Reshaping an antibody Fv against an HPr family phosphocarrier protein

The starting design is an antibody Fv that lies across the strands and adjoining loops of an HPr family phosphocarrier protein from Pseudomonadota. All structures here are computer models, and the effects on binding are predicted from them rather than measured.

Target: MDTLKYLRTTSIVNRRGLHARAAAKLASLASGFKVCITVSANGVSAPANSIMSLMLLAAGPGDVIQFEGKGAEAERVIPLLVALVESGFEEDHEGVNRHGCEYH

Starting design: VH: QVQLQQSGDDLVKPGASVKLSCKASGYTFTDYNIDWIKQRPGQGLEWIGRINPYSGRTYYNEIFKGKATLTVDISSSTAYIQLSSLSSEDSAVYFCARRARPSGSLAYWGQGTSVTVSS VL: DIQMTQSPASLSASVGETVTITCRTSGDYYADLAWYQQKQGKSPQLLVYNAKKLADGVPSRFSGSGSVTQYTLKISSLQPEDFGNYYCQHQLLNRFTFGGGTKVEIK

Binder residues are marked HC (heavy chain) or LC (light chain) and numbered sequentially along each chain; unmarked residues belong to the target. In CDR-L1, LC Y30 pairs backbone to backbone with K5 and L7. HC N33, HC N52 and HC Y54 hold the stretch from P61 to D63, while CDR-H3 meets S11, V13 and E86. Each design is built from the best so far, the incumbent, and compared with it.

The first design is HC Y59->T/HC S103->G/LC Y30->S/LC K53->T. Beforehand, HC Y59 hydrogen-bonds to N42, HC S103 grazes T9, LC Y30 rests on Y6, and LC K53 has no steady partner. Predicted affinity rises, and this becomes the incumbent. In a shifted pose, the HC G103 backbone bonds to T10 and E86, and LC S30 adds a backbone bond to R8, though the N42 bond goes. Smaller side chains may let the main chain approach more closely, but no single replacement can take the credit.

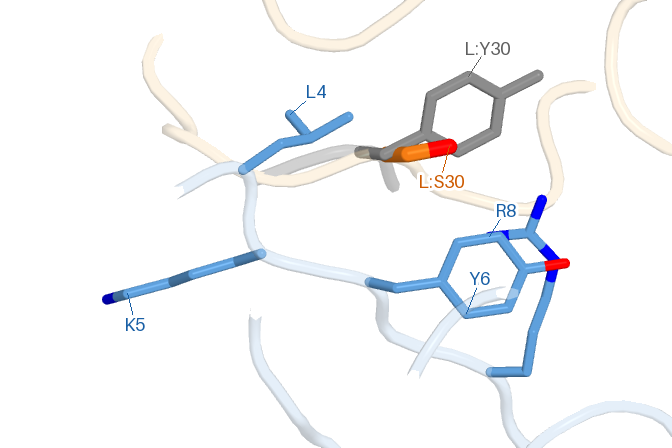
LC Y30->S beside target K5, Y6 and R8, with the old side chain gray, the new one orange and target residues blue. Dashes in these pictures mark polar contacts in a single prediction; the discussion ignores those that don't recur across predictions.

HC R99->Q/LC D28->I/LC D32->P/LC L93->F changes, respectively, an unengaged arginine, a salt bridge to K5, a contact with R8, and packing against V64 and Q66. The design scores below the incumbent. LC F93 reaches L7 and LC P32 stays on R8, but LC I28 cannot pair with the charge of K5, and CDR-H3 loses packing on E86. Those losses may outweigh the gains.

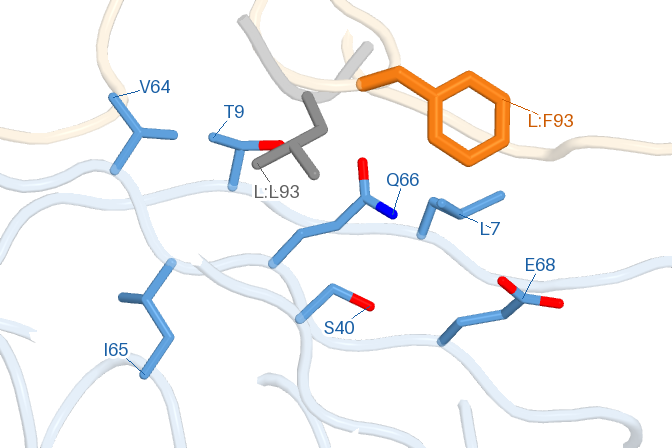
LC L93->F near target L7, V64 and Q66.

In HC P102->S/LC L93->V, the proline initially lies against S11, V13 and E86, and the leucine against V64 and Q66. The pair is predicted to be neutral and is not kept. LC V93 preserves the leucine's contacts, whereas HC S102 only skims E86, suggesting that the proline's packing is replaceable.

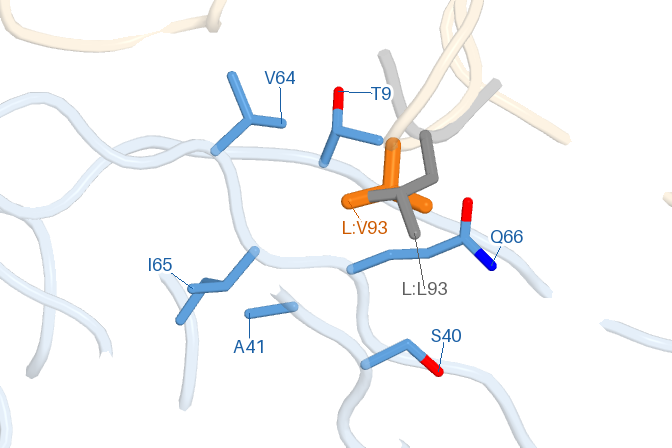
LC L93->V near target V64 and Q66.

LC A31->G/LC L92->Q alters an alanine that brushes L7 and R8 and a leucine resting on L7. Predicted affinity is about unchanged, so the incumbent stays. LC G31 gains a backbone bond to R8, perhaps offsetting the looser contact of LC Q92 with L7.

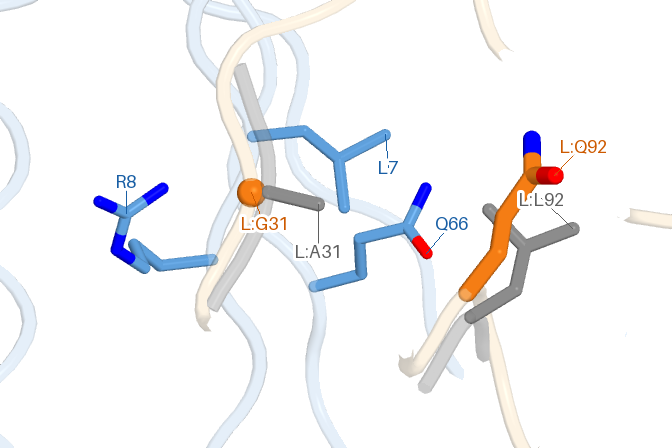
LC L92->Q and LC A31->G with target L7, R8 and Q66.

Next comes HC N33->S/HC R57->N/LC A31->Q/LC N50->W. HC N33 bonds to the G62 backbone, HC R57 forms a salt bridge with D63, LC A31 brushes L7 and R8, and LC N50 bonds to R8. Predicted affinity falls sharply. HC S33 keeps the G62 bond, but the D63 bridge disappears and LC W50 lies on R8 and V82 without a hydrogen bond. Added bulk seems a poor substitute for these polar pairings.

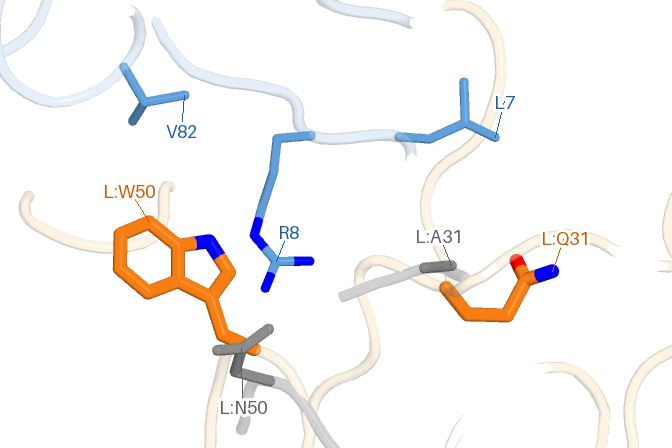
LC N50->W and LC A31->Q with target L7, R8 and V82.

HC N33->H/LC Y29->I replaces the asparagine bonded to G62 and a tyrosine lying across K5 and L7. This design scores far below the incumbent. It yields no reliable pose, so contacts cannot explain the drop.

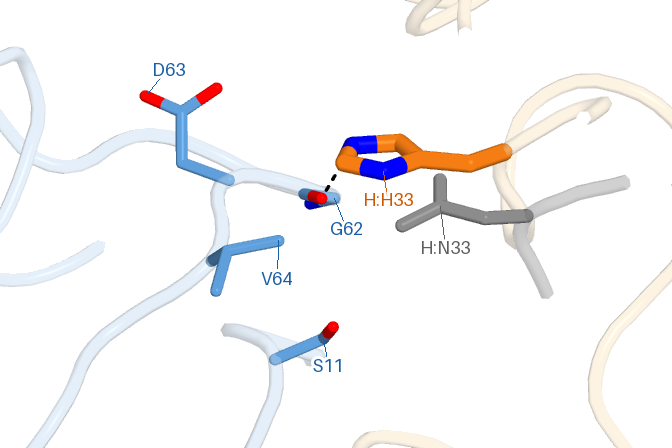
HC N33->H near target S11, G62 and D63.

Before LC D32->Q/LC Q91->H, the aspartate leans on R8 and the glutamine hydrogen-bonds to T9. The combination is predicted to be strongly deleterious. LC Q32 gains a bond to the T9 backbone, but LC H91 hardly reaches T9 and LC N50 loses its bond to R8. The polar network here may need a precise fit.

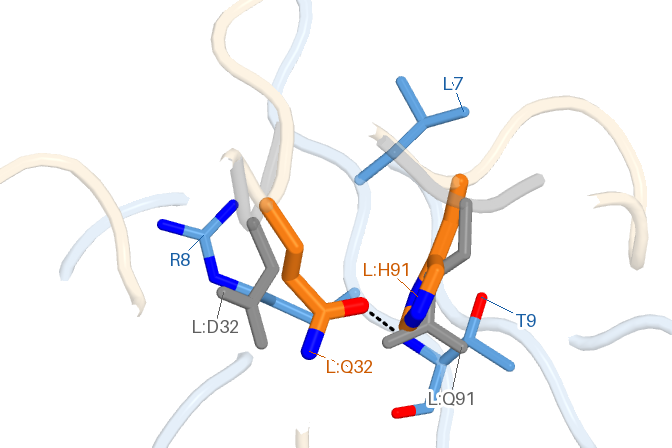
LC D32->Q and LC Q91->H beside target L7, R8 and T9.

HC G103->H/LC D28->N acts on the glycine bonded to T10 and E86 and the aspartate paired with K5. Predicted affinity falls. The pose moves, HC H103 lacks the glycine's bonds, and LC N28 trades the salt bridge for bonds to the T3 and K5 backbone. Crowding in CDR-H3 and the lost charge are both plausible causes.

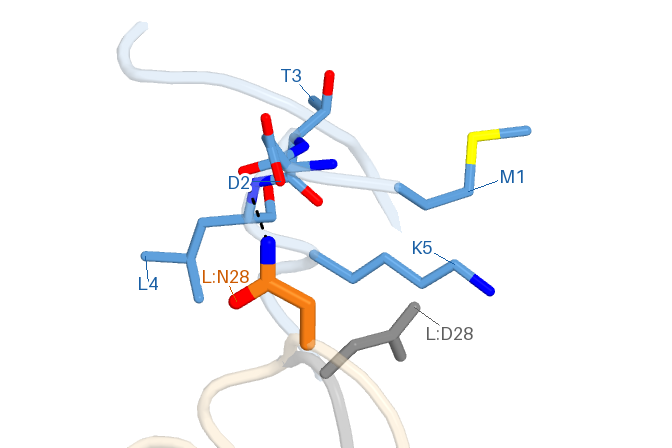
LC D28->N near target T3, L4 and K5.

With LC Y29->G/LC D32->F, the outgoing residues are the tyrosine on K5 and L7 and the aspartate on R8. The design scores far below the incumbent and has no dependable pose. Removing one ring could leave a gap, and adding another could crowd R8, but both ideas are conjecture.

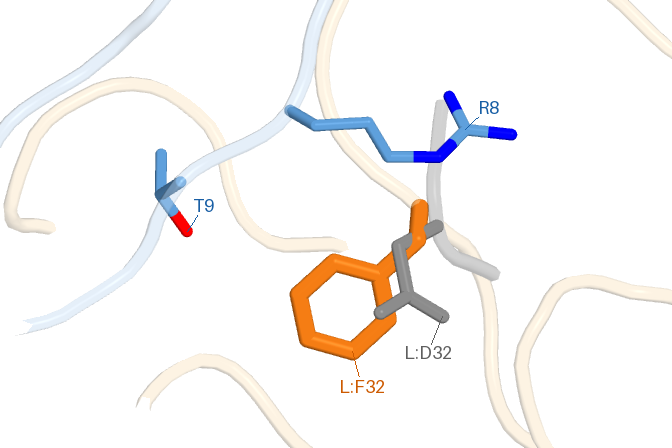
LC D32->F, laid onto the earlier design's pose, with target R8 and T9.

HC R57->P/HC G103->L/LC S30->T/LC N94->T involves, in order, the D63 salt bridge, the bonds to T10 and E86, the pairing with K5 and L7, and a faint contact with V64. Predicted affinity falls steeply. With no trustworthy pose, the cause cannot be traced.

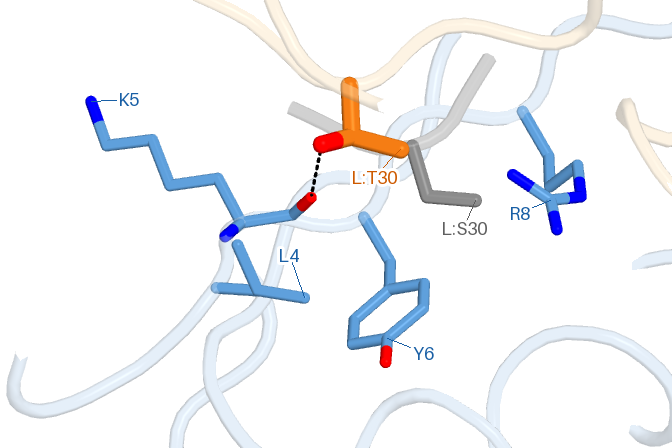
LC S30->T beside target K5, Y6 and R8.

HC P102->E/HC G104->S replaces the proline on S11, V13 and E86 and a glycine grazing T9. It is predicted to be deleterious. HC S104 settles against T9, but HC E102 puts a negative charge beside E86, and HC R101 loses its salt bridge to that residue. Repulsion is a likely contributor, since uncharged serine at HC 102 was tolerated.

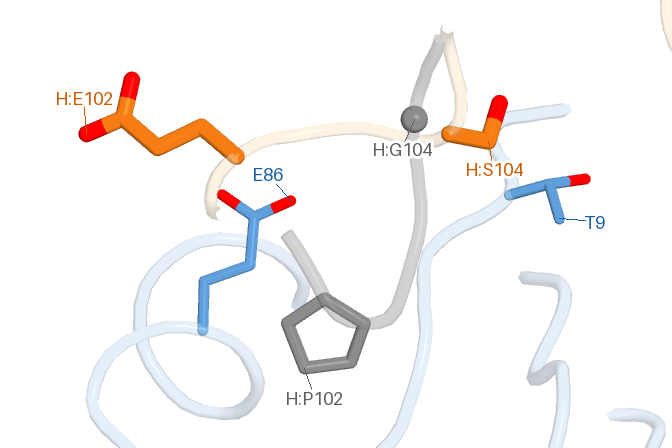
HC P102->E and HC G104->S with target T9 and E86, the old binder laid onto the new pose.

In HC R101->N/LC S30->W/LC N50->W/LC L92->H, the original residues engage E86, the strand from K5 to R8, R8 itself, and L7, respectively. The design scores far below the incumbent. Its placement is uncertain, so crowding by the tryptophans near R8 is only a guess.

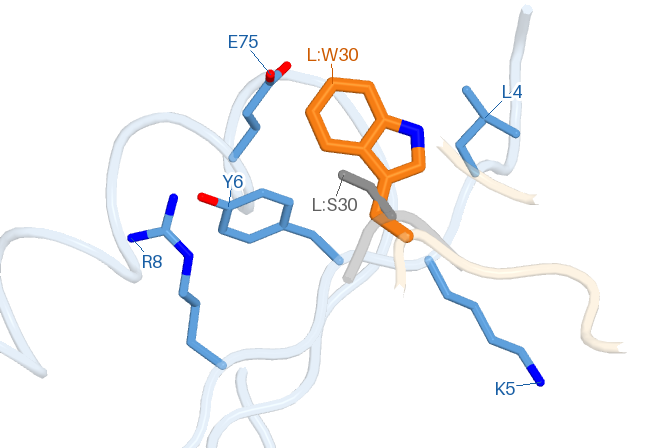
LC S30->W near target Y6, R8 and E75.

HC R99->H/LC N50->K exchanges an arginine with no steady partner and the asparagine bonded to R8. The effect is predicted to be strongly deleterious. HC H99 and LC K50 merely graze S11 and E86, respectively, and HC R101 lets go of E86. Lysine may be an unsuitable neighbor for the positive R8.

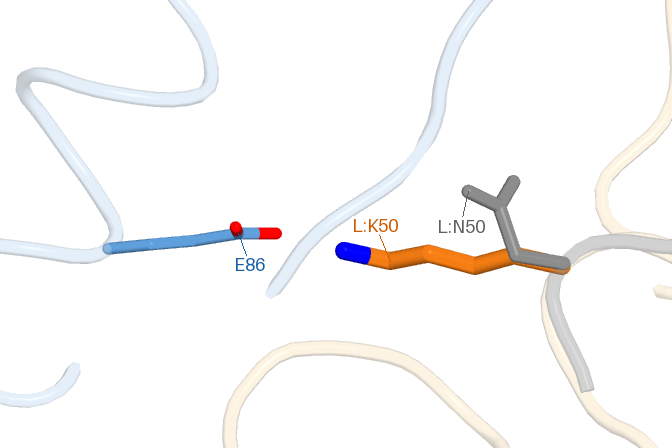
LC N50->K with target E86, the old binder laid onto the new pose.

LC S30->Y/LC N50->Q changes two residues that hydrogen-bond to R8, the serine through its backbone. Predicted affinity falls. LC Y30 keeps the strand pairing and covers L4 and Y6, yet neither new residue bonds to R8, which may explain the decline.

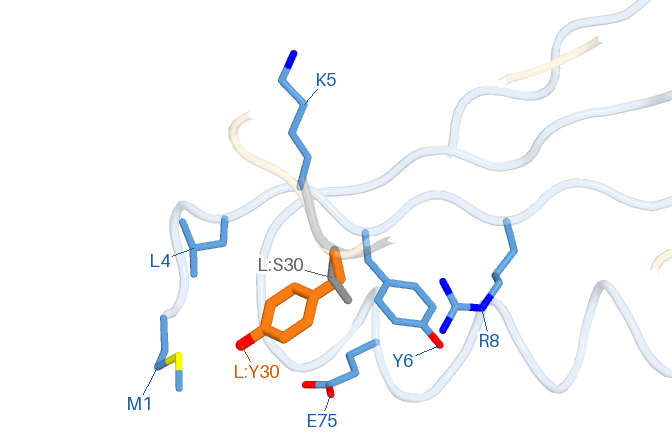
LC S30->Y beside target L4, Y6 and R8.

In HC D31->R/HC P102->K, the aspartate has no steady contact and the proline sits on S11, V13 and E86. This design scores above the incumbent and takes its place. The pose shifts, and HC R31 bonds to the V13 backbone, lies along N14 and R15, and forms a salt bridge with D92. This new patch may outweigh the like charge of R15. HC K102 only skims E86, though its positive charge could also help.

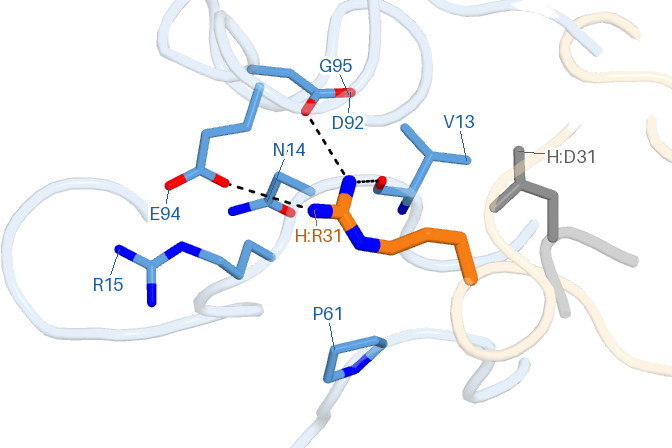
HC D31->R with target V13, N14, R15 and D92.

HC T59->Y/LC D32->G replaces an unengaged threonine and an aspartate that now forms a salt bridge with R8 and bonds to the T9 backbone. The pair is predicted to be beneficial and is carried forward. HC Y59 just reaches N42, and LC G32 brushes L7 and R8. Nearby, LC D28 regains its K5 salt bridge and LC S30 its R8 bond, so glycine may help CDR-L1 settle against the strand.

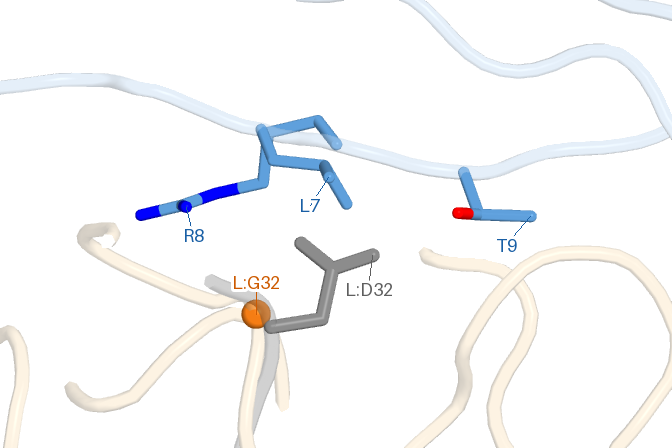
LC D32->G beside target L7, R8 and T9.

HC R101->Y/LC S30->G changes an arginine bonded to the E86 backbone and the serine running along K5 to R8. The design scores below the incumbent. HC Y101 loses that bond, LC G30 releases K5 and Y6, and the K5 salt bridge breaks. Glycine may be too flexible here to maintain the pairing.

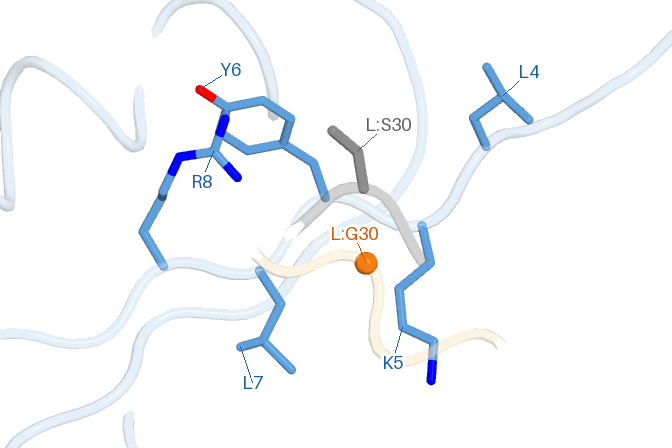
LC S30->G beside target K5, Y6, L7 and R8.

The best design is therefore the incumbent produced by HC T59->Y/LC D32->G, and its predicted affinity is far above that of the start. With HC Y59 restored, its net replacements are HC D31->R/HC P102->K/HC S103->G/LC Y30->S/LC D32->G/LC K53->T.

Final design: VH: QVQLQQSGDDLVKPGASVKLSCKASGYTFTRYNIDWIKQRPGQGLEWIGRINPYSGRTYYNEIFKGKATLTVDISSSTAYIQLSSLSSEDSAVYFCARRARKGGSLAYWGQGTSVTVSS VL: DIQMTQSPASLSASVGETVTITCRTSGDYSAGLAWYQQKQGKSPQLLVYNAKTLADGVPSRFSGSGSVTQYTLKISSLQPEDFGNYYCQHQLLNRFTFGGGTKVEIK

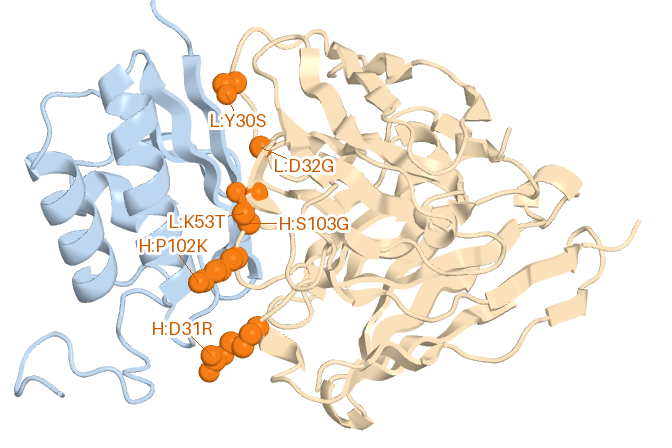
The final complex, with the target pale blue, the binder pale orange and side chains that differ from the start as orange spheres.

The predictions favor a light chain that follows the strand from K5 to T9 closely. That means an acid at LC 28 for K5, tyrosine at LC 29 over K5 and L7, serine at LC 30 for backbone pairing, and glycine at LC 32. They also favor keeping LC N50 and LC Q91, with leucine or valine at LC 93 against Q66.

On the heavy chain, they favor arginine at HC 31 along V13 to R15, with the asparagines at HC 33 and HC 52 holding P61 to D63. Facing E86, they prefer a positive CDR-H3: HC R99, which now forms a salt bridge with E86 and bonds to T10 and S11, together with HC R101, HC K102 and a glycine at HC 103.

Designs are predicted to fare worse with an acid at HC 102, with bulk at HC 103, LC 30, LC 32 or LC 50, or without LC Y29 or HC N33. Because every replacement is tested alongside others, these preferences for single positions remain inferences.